# A minibinder against a phage tail tape measure protein

A tryptophan sits among the helices of this phage tail tape measure protein, beside a stretch of leucine, alanine and glycine. The starting design, a 68-residue minibinder, laid its first helix across that largely nonpolar surface. All structures and binding effects described here were computed, and none was measured.

Target sequence: MKFSHITGSDGVQAVQLITRAMGDAGIEADEYQSVLDMVAKAAQASGISVDTLADSITKYGAPMRAMGFEMKESIALFSQWEKSGVNTEIAFNGLKKAISNWGKAGKDPREEFKKTLAEIER

Starting binder: QLNLSKKQQRTLRIFAVVIRFAAEYIEDDGSGLTNEEEEKAFEKFASKRLPKADAKKAVRAFKLVFLN

The predicted pose of the binder on its target:
Amino acid sequence: MKFSHITGSDGVQAVQLITRAMGDAGIEADEYQSVLDMVAKAAQASGISVDTLADSITKYGAPMRAMGFEMKESIALFSQWEKSGVNTEIAFNGLKKAISNWGKAGKDPREEFKKTLAEIER
Amino acid sequence: QLNLSKKQQRTLRIFAVVIRFAAEYIEDDGSGLTNEEEEKAFEKFASKRLPKADAKKAVRAFKLVFLN
């Protein structure tokens, strides 16, 4: 119930959704509190509802992990996509094309992702 | 980190424009467009969605990711 105290009574539904998403992503029960804390922090920082972030984790969490993204990276991306008004399904499909392109070139997607963010920040 | 700085948030917002263009316009099996044509198309797309300074950063990233 600690999560619902932070997010109010609507948090019960979000906890259920996030718990399902964590199970689908293969996250062990002893990590659940950490992921709930990450979602709560991302929601507070971005202004995006916990329900919206939980839905994204349910739909895209496992595929993001398969592409090499940690849960905290995925949550940060989901929150910024929603904050920017970018449809999460569209953004996810675009990321897949970037990763596919790096893979075709024989490059490590994790390193190329870091290089791309650094290039933006230059 | 989930406690993103303003710089990190701006960076991810710019990246979102790059990948949105890829989702909508980049074909997996090639488009027949030259790199120059794709760059110009992306530049136009980014300029409509970002301030000039951010659009320039987006173009650099697009070239790195998709135009080698």
């Amino acid at each position: 119930m600690k999560f619902s105290h932070i997010t109010g009574s609507d948090g019960v539904q979000a906890v259920q959704l996030i718990t399902r998403a964590m199970g689908d992503a293969g996250i062990e029960a002893d990590e659940y509190q950490s992921v709930l804390d990450m979602v709560a922090k991302a929601a507070q920082a971005s202004g995006i509802s916990v329900d919206t972030l939980a839905d994204s984790i349910t739909k895209y969490g496992a595929p993001m992990r398969a592409m090499g993204f940690e849960m905290k990276e995925s949550i940060a991306l989901f929150s910024q996509w929603e904050k920017s008004g970018v449809n999460t399904e569209i953004a996810f499909n675009g990321l897949k094309k970037a990763i596919s392109n790096w893979g075709k070139a024989g490059k490590d997607p994790r390193e190329e992702f870091k290089k791309t963010l650094a290039e933006i920040e230059r | 980190q989930l406690n993103l700085s303003k710089k990190q948030q701006r960076t991810l917002r710019i990246f979102a424009v790059v990948i949105r263009f890829a989702a909508e316009y980049i074909e997996d099996d090639g488009s027949g467009l030259t790199n120059e044509e794709e760059e110009k198309a992306f530049e136009k797309f980014a300029s409509k969605r970002l301030p000039k300074a951010d659009a320039k950063k987006a173009v650099r990233a697009f070239k790195l990711v998709f135009l080698n």

Each design made one change to the incumbent, the best binder up to that point, and was compared with it.

## The end of helix 1 and the N-terminal loop

The first design changed binder Ala23 to Gly. The alanine, in helix 1, had touched target Ile90 and Asn93, and its backbone had hydrogen-bonded to Lys97. Predicted binding was improved, and this design became the incumbent. Gly23 kept only the hydrogen bond, but binder Arg20, Ala22 and Glu24 now reached target Val86, Gly94 and Ile90, respectively, while binder Leu4 lost target Gln80. Removing the methyl group probably let the helix settle closer, outweighing glycine's usual cost to helix stability.

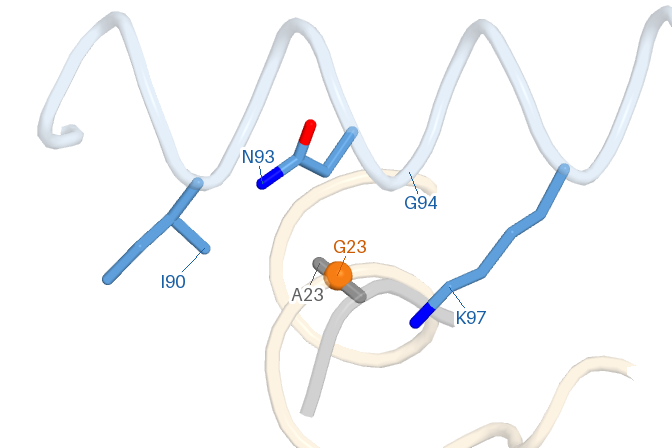
Ala23 to Gly near target Ile90, Asn93, Gly94 and Lys97, with the old side chain gray, the new one orange and target residues blue. The close-ups each come from a single predicted structure, whose polar contacts are dashed; some don't hold up in repeat predictions, and the text doesn't count them.

In the N-terminal loop, binder Leu2 lay against target Met38 and Ala76. Changing Leu2 to Phe left predicted binding unchanged. The ring kept Met38 and exchanged Ala76 for Lys41, apparently an even trade.

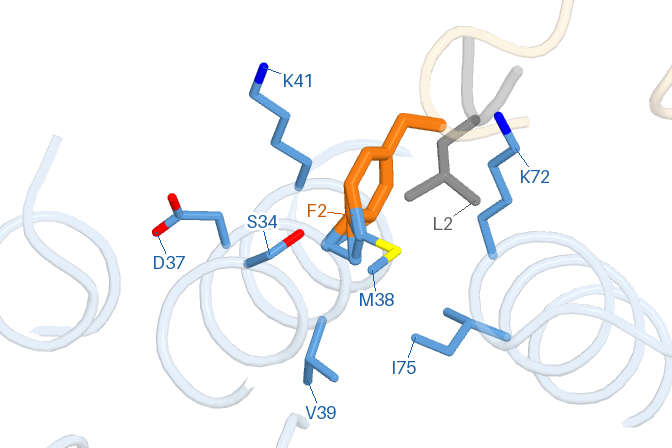
Leu2 to Phe, with target residues including Met38, Lys41 and Ile75.

Next came Glu24 to Asp, shortening a helix 1 residue that touched target Ile90. The design performed about the same in silico. Aspartate still reached Ile90, so the extra methylene seemed dispensable.

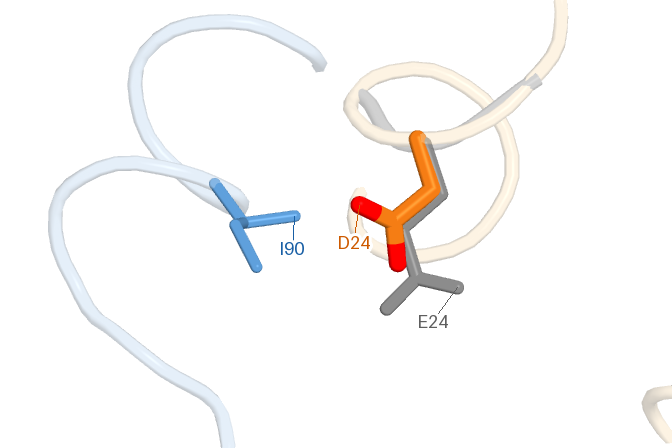
Glu24 to Asp beside target Ile90.

## Helix 3 and the nonpolar center

On helix 3, binder Leu64 rested against target Glu119. The change of Leu64 to Phe was not expected to alter affinity. The ring also reached Lys115 and Thr116, but this polar rim probably offered little reward for more hydrophobic surface.

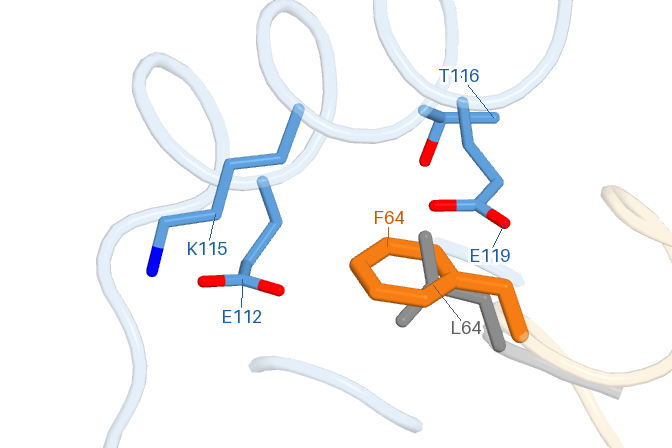
Leu64 to Phe near target Glu112, Lys115, Thr116 and Glu119.

Another design changed Ile19 to Tyr, in helix 1, where the isoleucine nestled among target Trp81, Ala91, Gly94 and Leu95. Predicted binding was much weaker. The complex could not be modelled reliably, so no new contacts could be assigned. A pocket suited to a compact aliphatic group may have had neither room for the ring nor a partner for its hydroxyl.

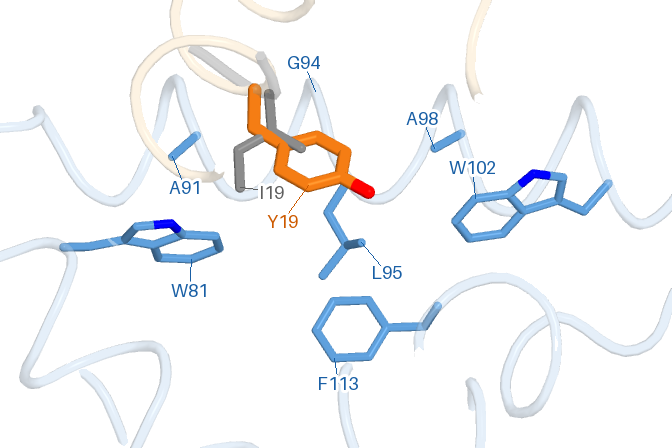
Ile19 to Tyr among target residues including Trp81, Ala91, Gly94 and Leu95.

## Contacts near the binder's two ends

Changing Leu2 to Gln put a polar group where the binder's leucine had met target Met38 and Ala76. Predicted binding held steady. Like phenylalanine, glutamine touched Met38 and Lys41. With aliphatic, aromatic and polar residues all comparable, this position appeared to contribute little specificity.

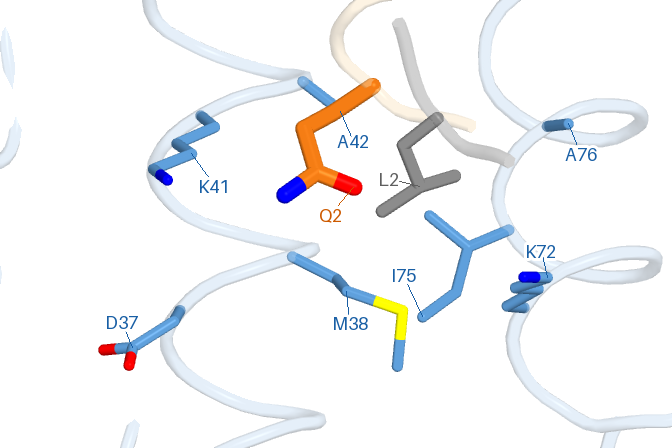
Leu2 to Gln, with target residues including Met38, Lys41 and Ala76.

Binder Val65, in helix 3, contacted target Ala98, Trp102 and Thr116, with a backbone hydrogen bond to Asn101. Changing Val65 to Ile made no appreciable difference in silico. Isoleucine retained all those interactions, though binder Arg60 lost its hydrogen bond to the backbone of target Arg122. The site seemed to accept either branched side chain.

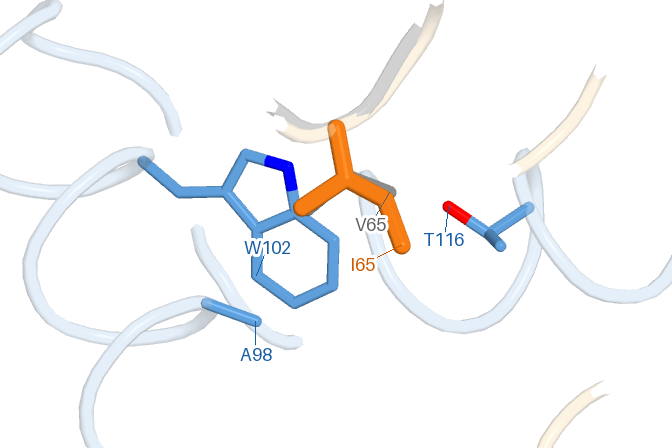
Val65 to Ile beside target Ala98, Trp102 and Thr116.

Back in the N-terminal loop, the next change was Leu4 to Tyr. The leucine had only grazed target Ala76. This design outperformed the incumbent in silico and replaced it. Tyr4 lay against target Lys41, Ala42 and Ala76, while binder Gln9 exchanged its hydrogen bond to target Lys83 for bonds to Gln80 and the backbone of Ala45. The longer, flat side chain probably covered surface that leucine had left unused, since small alanines and a lysine's aliphatic stem can seat a ring well. The shift at Gln9 may also have helped.

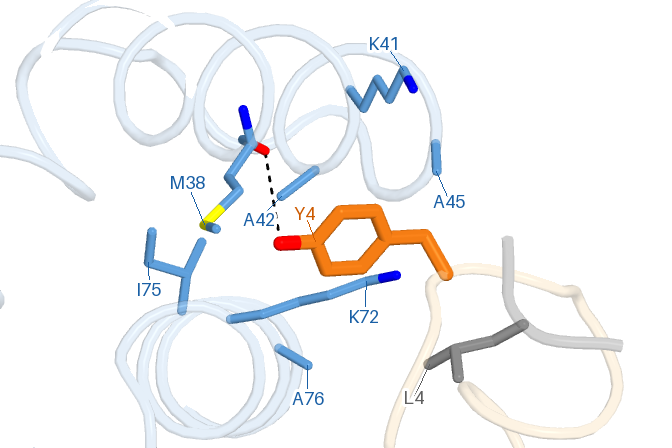
Leu4 to Tyr, with target residues including Lys41, Ala42, Ala45 and Ala76.

## Facing the target's C-terminal helix

Binder Ala61, in helix 3, sat against target Ile120. Changing Ala61 to Leu was expected to reduce affinity sharply. Leucine touched Thr116 as well as Ile120, but distant interactions disappeared: binder Tyr4 lost target Lys41, Lys7 lost Glu121, and Gln9 lost its bond to the Ala45 backbone. The extra bulk likely acted as a wedge, shifting the whole binder for the sake of a local contact.

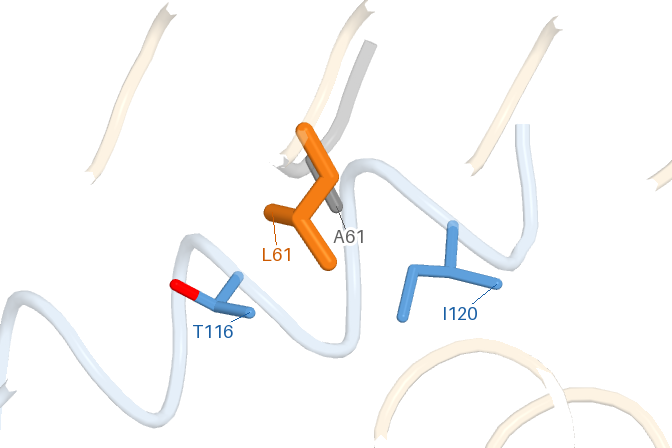
Ala61 to Leu against target Thr116 and Ile120.

Leu64 to Phe was then tried in the incumbent carrying Tyr4, where the leucine touched target Lys115 and Glu119. Predicted binding was again unchanged. The ring added Thr116, while binder Arg60 gained a hydrogen bond to the backbone of target Ile120 and lost its packing against Glu119. In both backgrounds, a broader footprint here seemed to be worth little.

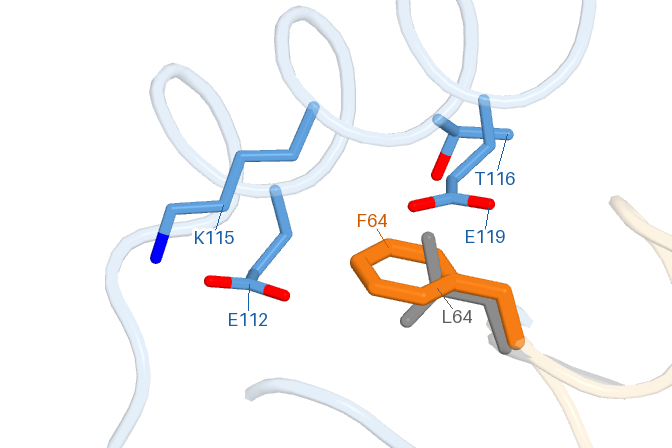
Leu64 to Phe in the Tyr4 binder, near target Glu112, Lys115, Thr116 and Glu119.

## Along helix 1 and the loop before it

Binder Asn3 only brushed target Lys72 and Ala76 from the N-terminal loop. With Asn3 to Val, predicted affinity stayed about the same. Valine found no lasting partner, and binder Leu2 lost a contact with target Phe113, suggesting that neither loop position bore much load.

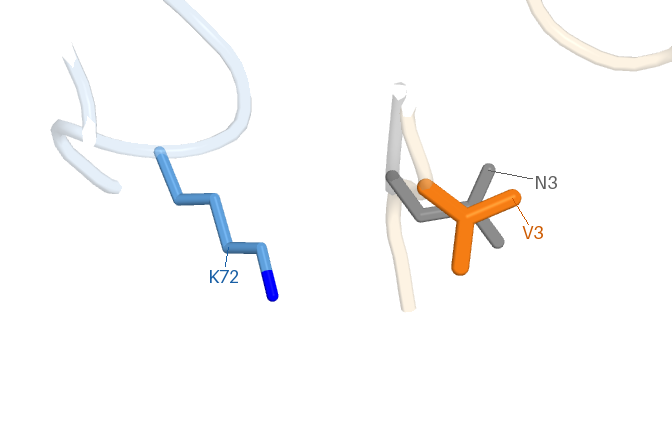
Asn3 to Val near target Lys72.

The change of Arg20 to Gln removed a positive charge from a helix 1 residue touching target Val86. The design matched the incumbent in silico. Glutamine preserved the contact, which presumably relied on the side chain's carbon stem more than its charge.

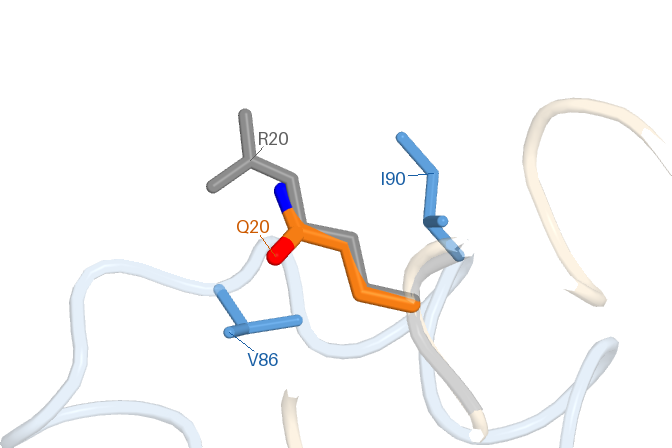
Arg20 to Gln near target Val86 and Ile90.

Earlier in that helix, binder Gln8 had only marginal contact with target Leu117 and Glu121. Changing Gln8 to Ala had no clear effect on predicted binding. Alanine did not engage the target consistently, although binder Gln9 regained its hydrogen bond to target Lys83. The glutamine at position 8 had probably added little.

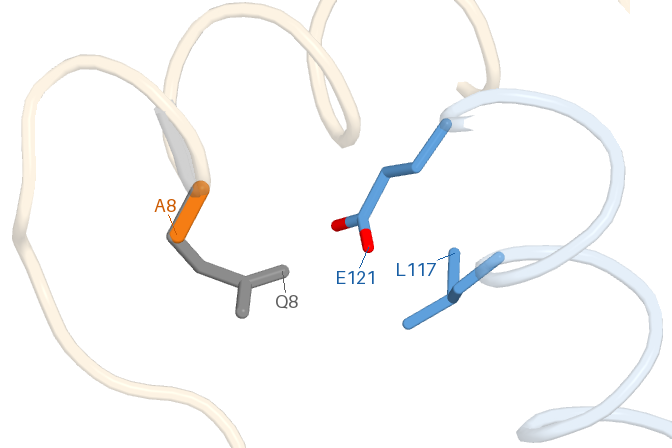
Gln8 to Ala near target Leu117 and Glu121.

## The target's C-terminus and the loop after helix 1

Binder Lys57, in helix 3, leaned on target Ile120 and hydrogen-bonded to the backbone of Ile120 and Arg122. The design changing Lys57 to Phe underperformed in silico. The ring touched both residues but could not donate hydrogen bonds. Binder Arg60 also lost its bond to the Arg122 backbone, while Leu64 gained target Thr116. Backbone carbonyls at the end of a helix are often exposed, and leaving them without a donor plausibly explained the loss.

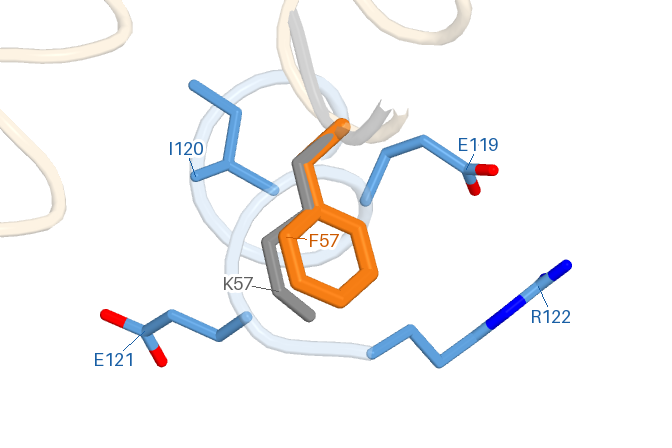
Lys57 to Phe beside target Glu119, Ile120, Glu121 and Arg122.

Lys57 to Arg replaced the same lysine, with its backbone bonds to target Ile120 and Arg122. Predicted binding was on a par with the incumbent's. Arginine kept the lysine's interactions and added a hydrogen bond to the Glu121 backbone. Together with the phenylalanine result, this suggested that a long, positively charged donor suited the site, and that either would serve.

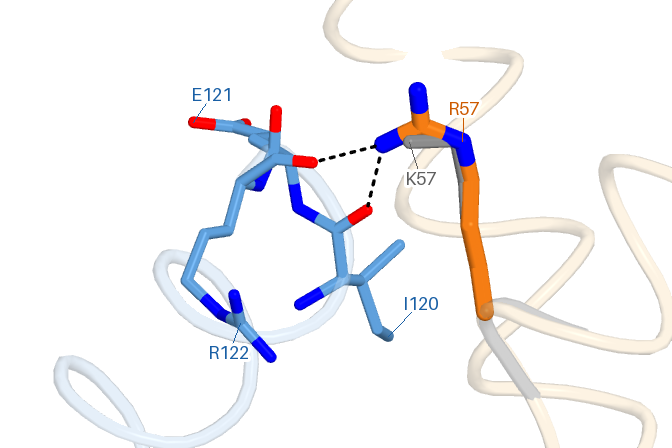
Lys57 to Arg beside target Ile120, Glu121 and Arg122.

In the loop after helix 1, binder Glu27 had no persistent partner on the target. Changing Glu27 to Tyr left predicted affinity where it was. Tyrosine found no partner either, so the position probably lay outside the working interface.

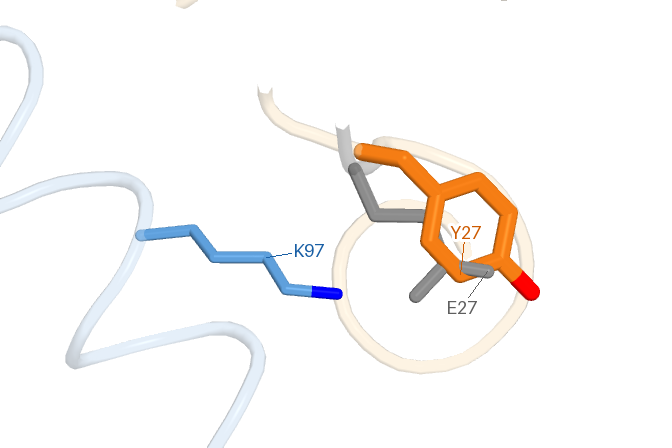
Glu27 to Tyr near target Lys97.

## The assembled interface

The best design overall carried Ala23 to Gly and Leu4 to Tyr. Its predicted binding was much stronger than the starting binder's, and its interface was modelled with confidence.

Final binder: QLNYSKKQQRTLRIFAVVIRFAGEYIEDDGSGLTNEEEEKAFEKFASKRLPKADAKKAVRAFKLVFLN

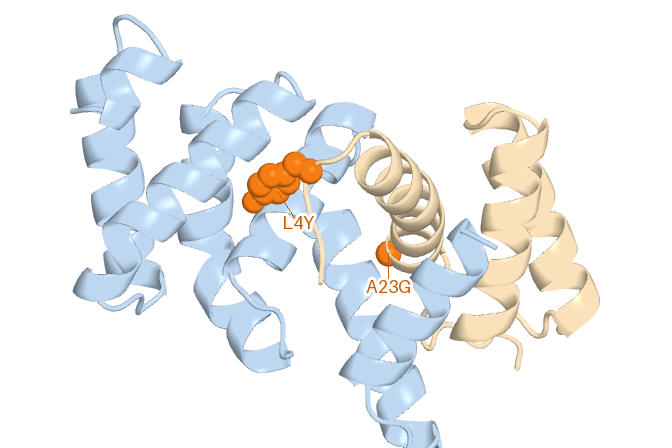
The final complex, with the target pale blue, the binder pale orange and the side chains that differ from the start as orange spheres.

The predictions favor a nonpolar center on helix 1. Binder Leu12 and Phe15 covered target Leu77 and Leu117, with Phe15 also reaching Leu95, Phe113 and Ile120, though neither binder position was varied. Beside target Trp81, position 19 favored isoleucine over tyrosine. On helix 3, either valine or isoleucine suited position 65, against target Trp102.

Where the helices approach closely, the predictions favor small residues: glycine at binder position 23, near target Ile90, and alanine at 61, against Ile120. At the edges, they favor tyrosine at position 4, over target Lys41, Ala42 and Ala76, and lysine or arginine at 57, bonding to the target's C-terminal backbone. Binder positions 2, 3, 8, 20, 24, 27 and 64 tolerated the changes tried without predicted gain. The changes to avoid, by these predictions, are added bulk at 19 or 61 and loss of the hydrogen-bond donor at 57.